The target is 2-iminobutanoate/2-iminopropanoate deaminase, a bacterial enzyme that helps clear reactive imine intermediates; the sequence used may be only one domain of it.

Target sequence: MRTFVTQGDGLPVWDSPISHAVVVNDICYLSGQLSIDSAGRHVPGSARQEAARAFDNLFAALAAAGFAREDLTFIDIAFIDLADLPEVNALYIALFAQGRRPARTIYQAAALPYGGRIKVMGVAIRDTAGQATTQA

The binder is a nanobody, a single antibody domain that reaches its target mainly through three loops, CDR1, CDR2 and CDR3.

Starting binder sequence: QVQLVESGGGLVQAGGTLKLSCAASGSTISIYTMAWYRQAPGKQRELVASIFLSGDTKYADSVKGRFTISKDNAENTLYLRMNSLKPEDTAVYYCKALDYLRRGREDYWGQGTQVTVSS

Residues are numbered sequentially along each chain, not by an antibody scheme. Every structure and binding outcome here is computed; nothing has been measured.

The site on the target mixes greasy and charged surface. Ala52, Phe59, Ala94 and Leu95 offer nonpolar contacts, while Arg53, Asp56, Arg69, Glu70, Asp71 and Arg126 supply charges of both signs. In the starting model, the binder's CDR1 meets Ala94 and Leu95, CDR2 lies along Arg53 and Asp56, and CDR3 runs past Arg69 to Asp71.

The template is the best design so far. Each variant places its replacements on the template, and becomes the new template only if its predicted binding is better.

In what direction, if any, would Thr33Leu + Phe52Leu move binding to the target?

Prediction: Downward. Binder Thr33 (CDR1) and Phe52 (CDR2) each make only marginal contact with target Asp56, and neither new leucine is placed reliably in the model. The contacts don't explain the loss or divide it between the two. The template is unchanged.

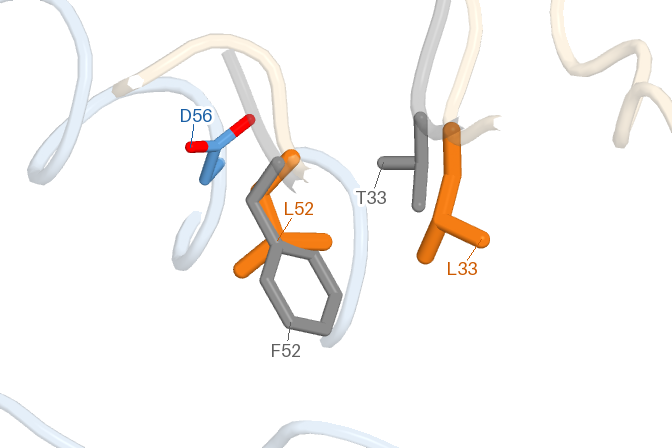
Thr33Leu and Phe52Leu near target Asp56, with the old side chains gray, the new ones orange and the target's residues blue. Each close-up shows one of several predicted models, with close polar atoms joined by dashes; some don't hold up in repeat predictions, and the text doesn't count them.

Does binding survive Ile31Leu + Phe52Met + Tyr100Trp intact?

Prediction: Yes, intact. In the template, Ile31 (CDR1) rests against target Ala94 and Leu95, and Tyr100 (CDR3) against Phe59 and Ala63. All three replacements remain largely nonpolar, which may be why little changes, though their modelled positions are uncertain. With no gain, the template stays as it was.

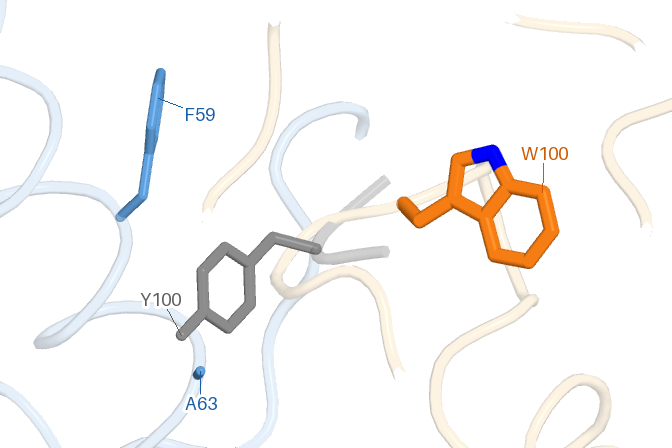
Tyr100Trp beside target Phe59 and Ala63.

If Ile31Phe + Leu101Thr were adopted, would it be worth keeping for binding purposes?

Prediction: No, binding declines with it. Ile31 gives the template a nonpolar contact with target Ala94 and Leu95, plus a backbone hydrogen bond to Arg69. Leu101 (CDR3) pairs backbone to backbone with target Glu70. Phenylalanine's larger ring may suit the CDR1 contact poorly, but neither new residue has a dependable position, and the two effects can't be separated. The template stands.

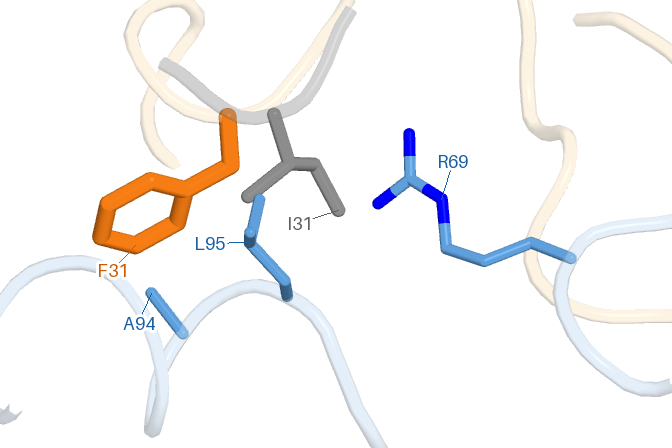
Ile31Phe near target Arg69, Ala94 and Leu95.

Does Ser54Thr weaken binding?

Prediction: Yes, it does. Ser54 (CDR2) touches target Ala52 and Arg53, and hydrogen-bonds to target Asp56 through both its backbone and its side chain. Threonine keeps the hydroxyl but adds bulk, so crowding is a plausible cause; the model can't settle where the new side chain goes. The template keeps Ser54.

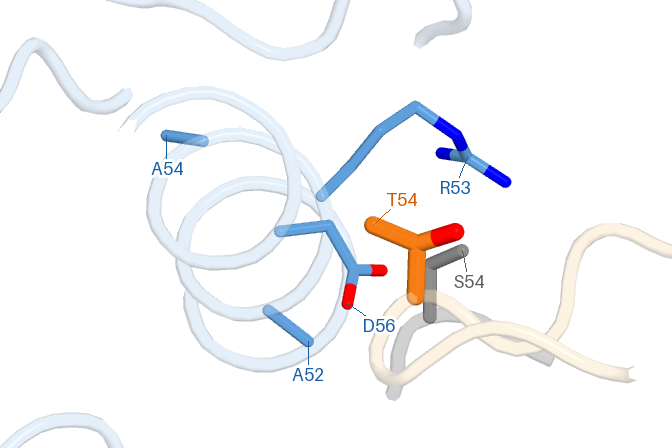
Ser54Thr, laid onto the earlier design's pose, with target Ala52, Arg53, Ala54 and Asp56.

I'm sorry to bother you, but could you say whether Ile31Gln + Ser54Ile + Asp56Glu is a favourable change for binding the target?

Prediction: No, unfavourable. Ile31 loses its nonpolar character, Ser54 becomes much bulkier, and binder Asp56 (CDR2), which forms a salt bridge with target Arg53, becomes the longer glutamate. Any of these could cost binding, perhaps most simply the polar glutamine facing Ala94 and Leu95. None is isolated, and no new contact is modelled with confidence. The template is retained.

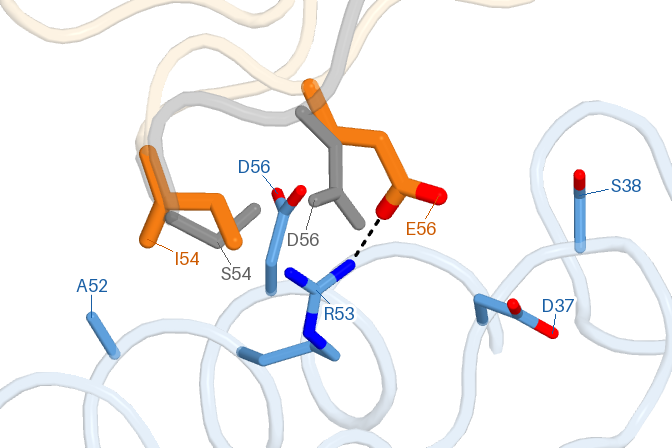
Ser54Ile and Asp56Glu near target Asp37, Ser38, Ala52, Arg53 and Asp56.

Summarise the binding consequence of the Thr33Gln + Ser54Thr + Arg103Met variant for the target.

Prediction: Reduced binding. Arg103 (CDR3) forms a salt bridge with target Asp71 and lies against Gly66 and Arg126. Methionine has no charge to offer Asp71, a likely part of the loss. Ser54Thr also weakens predicted binding when made alone, so the decline has more than one possible source, and Thr33Gln remains unjudged. The template does not change.

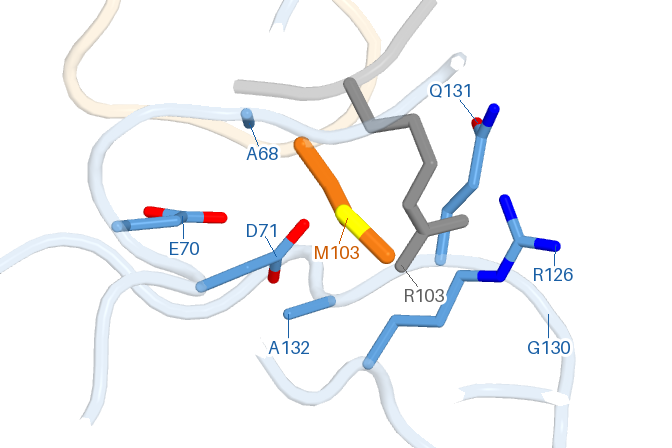
Arg103Met near target Ala68, Glu70, Asp71, Arg126, Gly130, Gln131 and Ala132.

In what direction, if any, would Leu53Met + Gly55Glu + Leu101Glu move binding to the target?

Prediction: Upward. Leu53 (CDR2) covers target Asp56 and Phe59; Met53 keeps its backbone hydrogen bond to Asp56 and spreads across Ala52, Phe55, Phe59 and Leu95 as well. Glu101 keeps the backbone pairing with Glu70 and gains a salt bridge with target Arg69, a natural match of opposite charges. Position 55 has no steady contact before or after. Ile31 loses its backbone hydrogen bond to Arg69, evidently an affordable cost in the prediction. The credit can't be divided, and all three replacements enter the template.

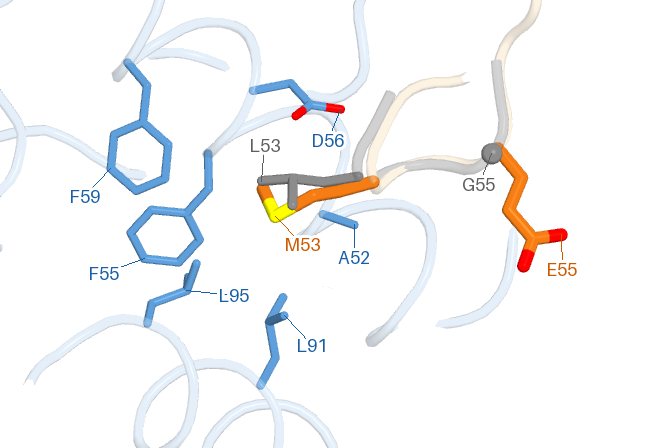
Leu53Met and Gly55Glu near target Ala52, Phe55, Asp56, Phe59, Leu91 and Leu95.

Does binding survive Thr33Ser + Glu101Asp intact?

Prediction: No, it weakens. Glu101 pairs with target Arg69. Aspartate carries the same charge on a shorter side chain, so it may reach Arg69 less well. That remains an inference, because neither replacement is confidently placed and Thr33Ser changes at the same time. The template keeps Thr33 and Glu101.

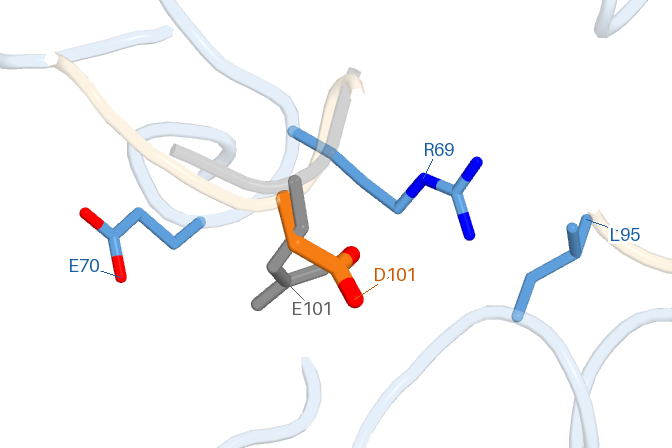
Glu101Asp near target Arg69, Glu70 and Leu95.

If Glu101Thr + Arg103Tyr were adopted, would it be worth keeping for binding purposes?

Prediction: No, binding declines with it. The template has two opposite-charge pairs here: Glu101 with target Arg69, and Arg103 with target Asp71. Threonine and tyrosine are both uncharged, so losing these pairs probably hurts, though the share due to each is unknown. Both charged residues stay in the template.

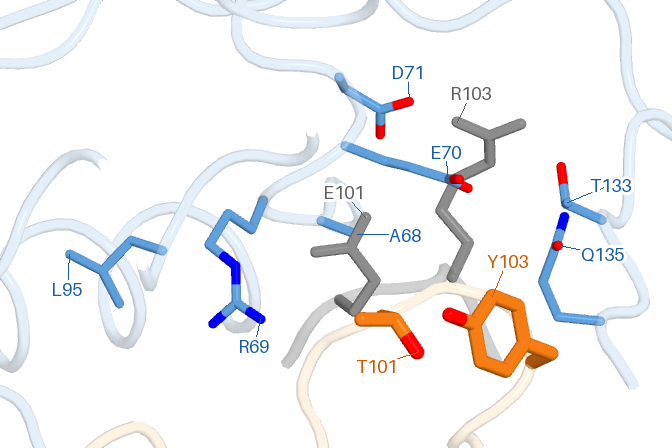
Arg103Tyr and Glu101Thr, laid onto the earlier design's pose, with target Ala68, Arg69, Glu70, Asp71, Leu95, Thr133 and Gln135.

Does Thr33Val + Tyr100Arg weaken binding?

Prediction: No, it strengthens it, and by a large margin. Tyr100 packs against target Phe59 and Ala63. Arg100 still lies on Phe59 and keeps the backbone pairing with Arg69, while adding a salt bridge with target Asp56. That new charge pair probably outweighs having target Arg69, a like charge, nearby. Val33 makes no steady contact, but this variant alone can't show whether it helps. Both replacements join the template.

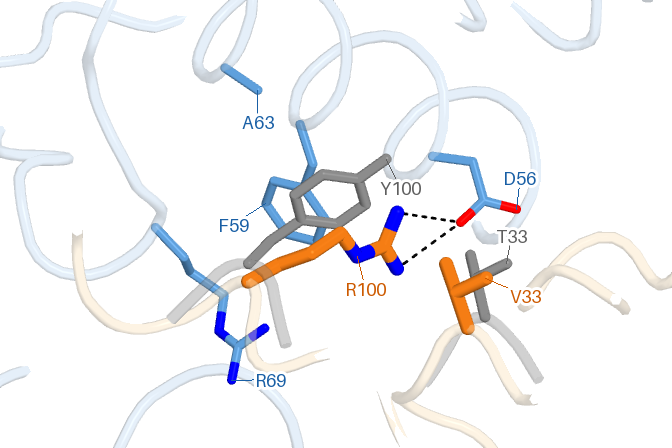
Tyr100Arg and Thr33Val near target Asp56, Phe59, Ala63 and Arg69.

I'm sorry to bother you, but could you say whether Arg100Tyr is a favourable change for binding the target?

Prediction: No, unfavourable, and strongly so. Tyr100 regains Ala63 and keeps both Phe59 and the backbone pairing with Arg69, yet the salt bridge with target Asp56 disappears. Met53 also loses its contact with Ala52. Since Val33 is still present, this variant isolates position 100 and ties much of the preceding predicted gain to arginine. Arg100 stays in the template.

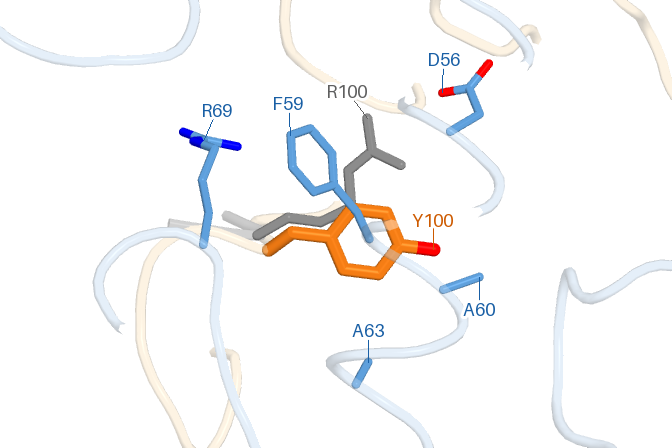
Arg100Tyr near target Asp56, Phe59, Ala60, Ala63 and Arg69.

Summarise the binding consequence of the Ile31Asp + Phe52Trp variant for the target.

Prediction: Greatly reduced binding. Ile31 still sits on target Ala94 and Leu95, and Phe52 now packs on target Asp56. A charged aspartate is a poor partner for that nonpolar CDR1 contact, which may account for much of the drop. The larger Trp52 could contribute too, and neither position is modelled reliably. The template is kept.

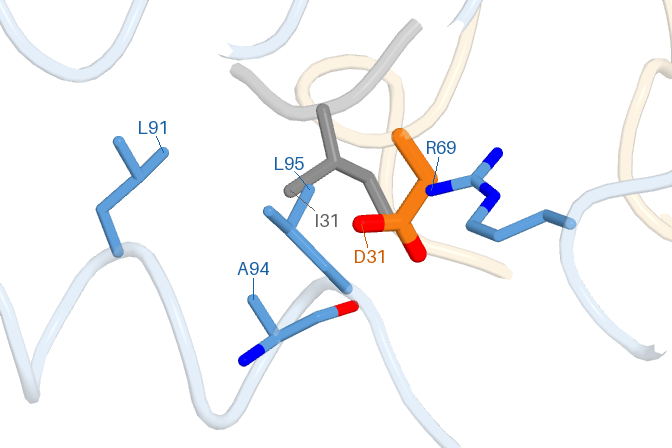
Ile31Asp near target Arg69, Leu91, Ala94 and Leu95.

In what direction, if any, would Ile31Gly + Asp56Met move binding to the target?

Prediction: Downward, and far. Glycine has no side chain to cover Ala94 and Leu95, and methionine has no charge with which binder Asp56 could hold target Arg53. Both losses are plausible contributors, but they come together. Ile31 and Asp56 remain in the template.

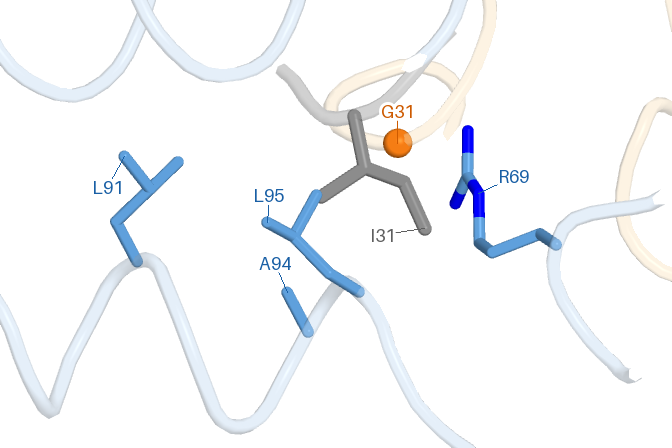
Ile31Gly near target Arg69, Leu91, Ala94 and Leu95.

Does binding survive Asp56Asn + Arg102Lys intact?

Prediction: No, it weakens greatly. Asn56 still touches target Arg53, but being neutral it can't form the salt bridge, a likely source of loss. Lys102 (CDR3) keeps arginine's contact with target Glu70. Elsewhere, Arg100 loses its salt bridge with target Asp56, and Met53 its contact with Ala52. The pair leaves the individual shares open, and the template is unaltered.

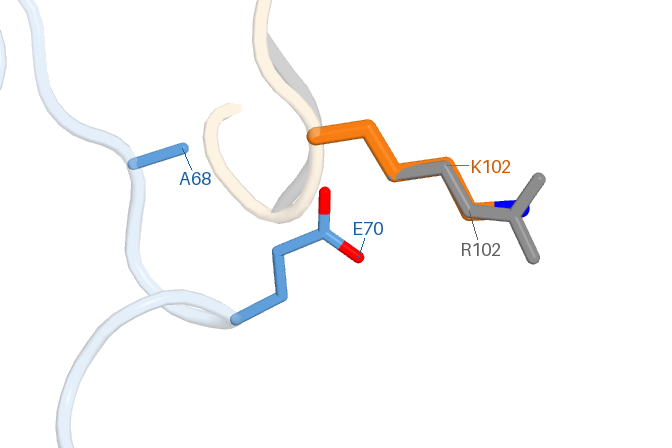
Arg102Lys near target Ala68 and Glu70.

If Arg103Leu were adopted, would it be worth keeping for binding purposes?

Prediction: No, binding declines sharply with it. Arg103 contacts target Phe67, Ala68 and Arg126 and forms a salt bridge with Asp71. Leucine could offer nonpolar contact but no charge, so the lost pairing with Asp71 is the likeliest reason. This replacement is made alone, so the predicted drop belongs to position 103. The template keeps its arginine.

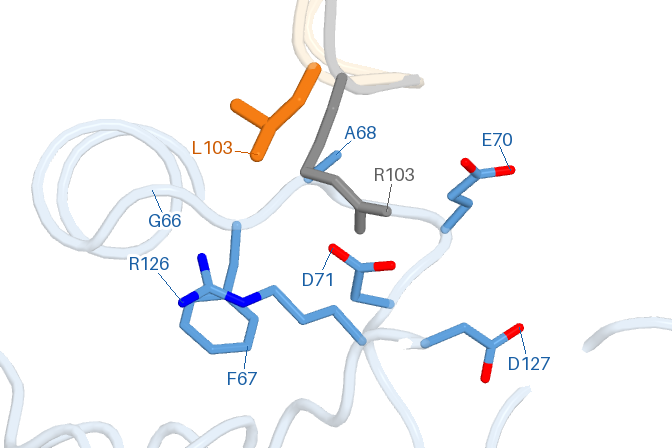
Arg103Leu near target Gly66, Phe67, Ala68, Glu70, Asp71, Arg126 and Asp127.

Does Ser54Gly weaken binding?

Prediction: No, it strengthens it. Ser54 gives up its side-chain hydrogen bond to target Asp56 and its packing on Arg53. Gly54 keeps the backbone hydrogen bond to Asp56 and gains another to Arg53. A smaller residue may simply fit better here, which agrees with the loss predicted for the bulkier threonine. Gly54 enters the template.

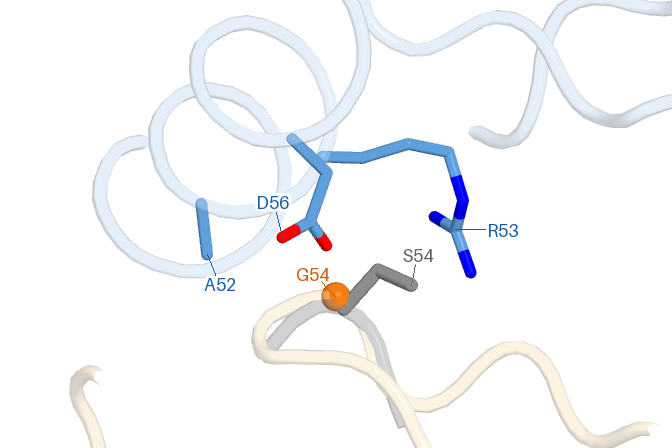
Ser54Gly near target Ala52, Arg53 and Asp56.

This last variant is the overall best, with predicted binding far stronger than the starting design's. It carries Thr33Val, Leu53Met, Ser54Gly, Gly55Glu, Tyr100Arg and Leu101Glu.

Final binder sequence: QVQLVESGGGLVQAGGTLKLSCAASGSTISIYVMAWYRQAPGKQRELVASIFMGEDTKYADSVKGRFTISKDNAENTLYLRMNSLKPEDTAVYYCKALDRERRGREDYWGQGTQVTVSS

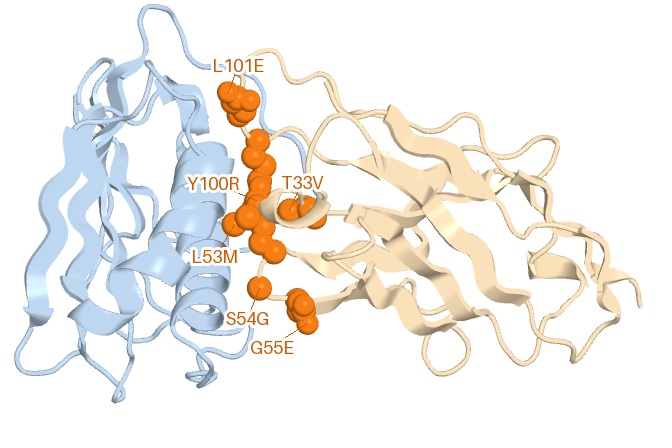
The whole final complex, with the target pale blue, the binder pale orange, and the side chains that differ from the start shown as orange spheres.

What does this target want from a binder? The predictions favor charges matched to its own. The clearest cases are in CDR3: Arg100 facing target Asp56, and Arg103 facing target Asp71, each supported by a variant that changes it alone. Glu101 facing target Arg69 looks favorable, but it arrived with other replacements, and its losing substitutes, aspartate and threonine, were also tested in company. In CDR2, Asp56 facing target Arg53 is best kept: glutamate, methionine and asparagine all appear in weaker variants, though never alone.

Position 54 favors a very small residue: glycine improves on serine, and threonine alone is worse. At position 53, methionine covers more nonpolar surface than leucine, but its own contribution is not isolated. Position 31 favors a nonpolar side chain against Ala94 and Leu95. Leucine is tolerated in one combination, while phenylalanine, glutamine, aspartate and glycine all occur in losing ones.

The main things to avoid are neutral residues at 100 and 103 in the final setting, and added bulk at 54. Positions 33, 52, 55 and 102 stay unresolved, because their replacements were never tried alone.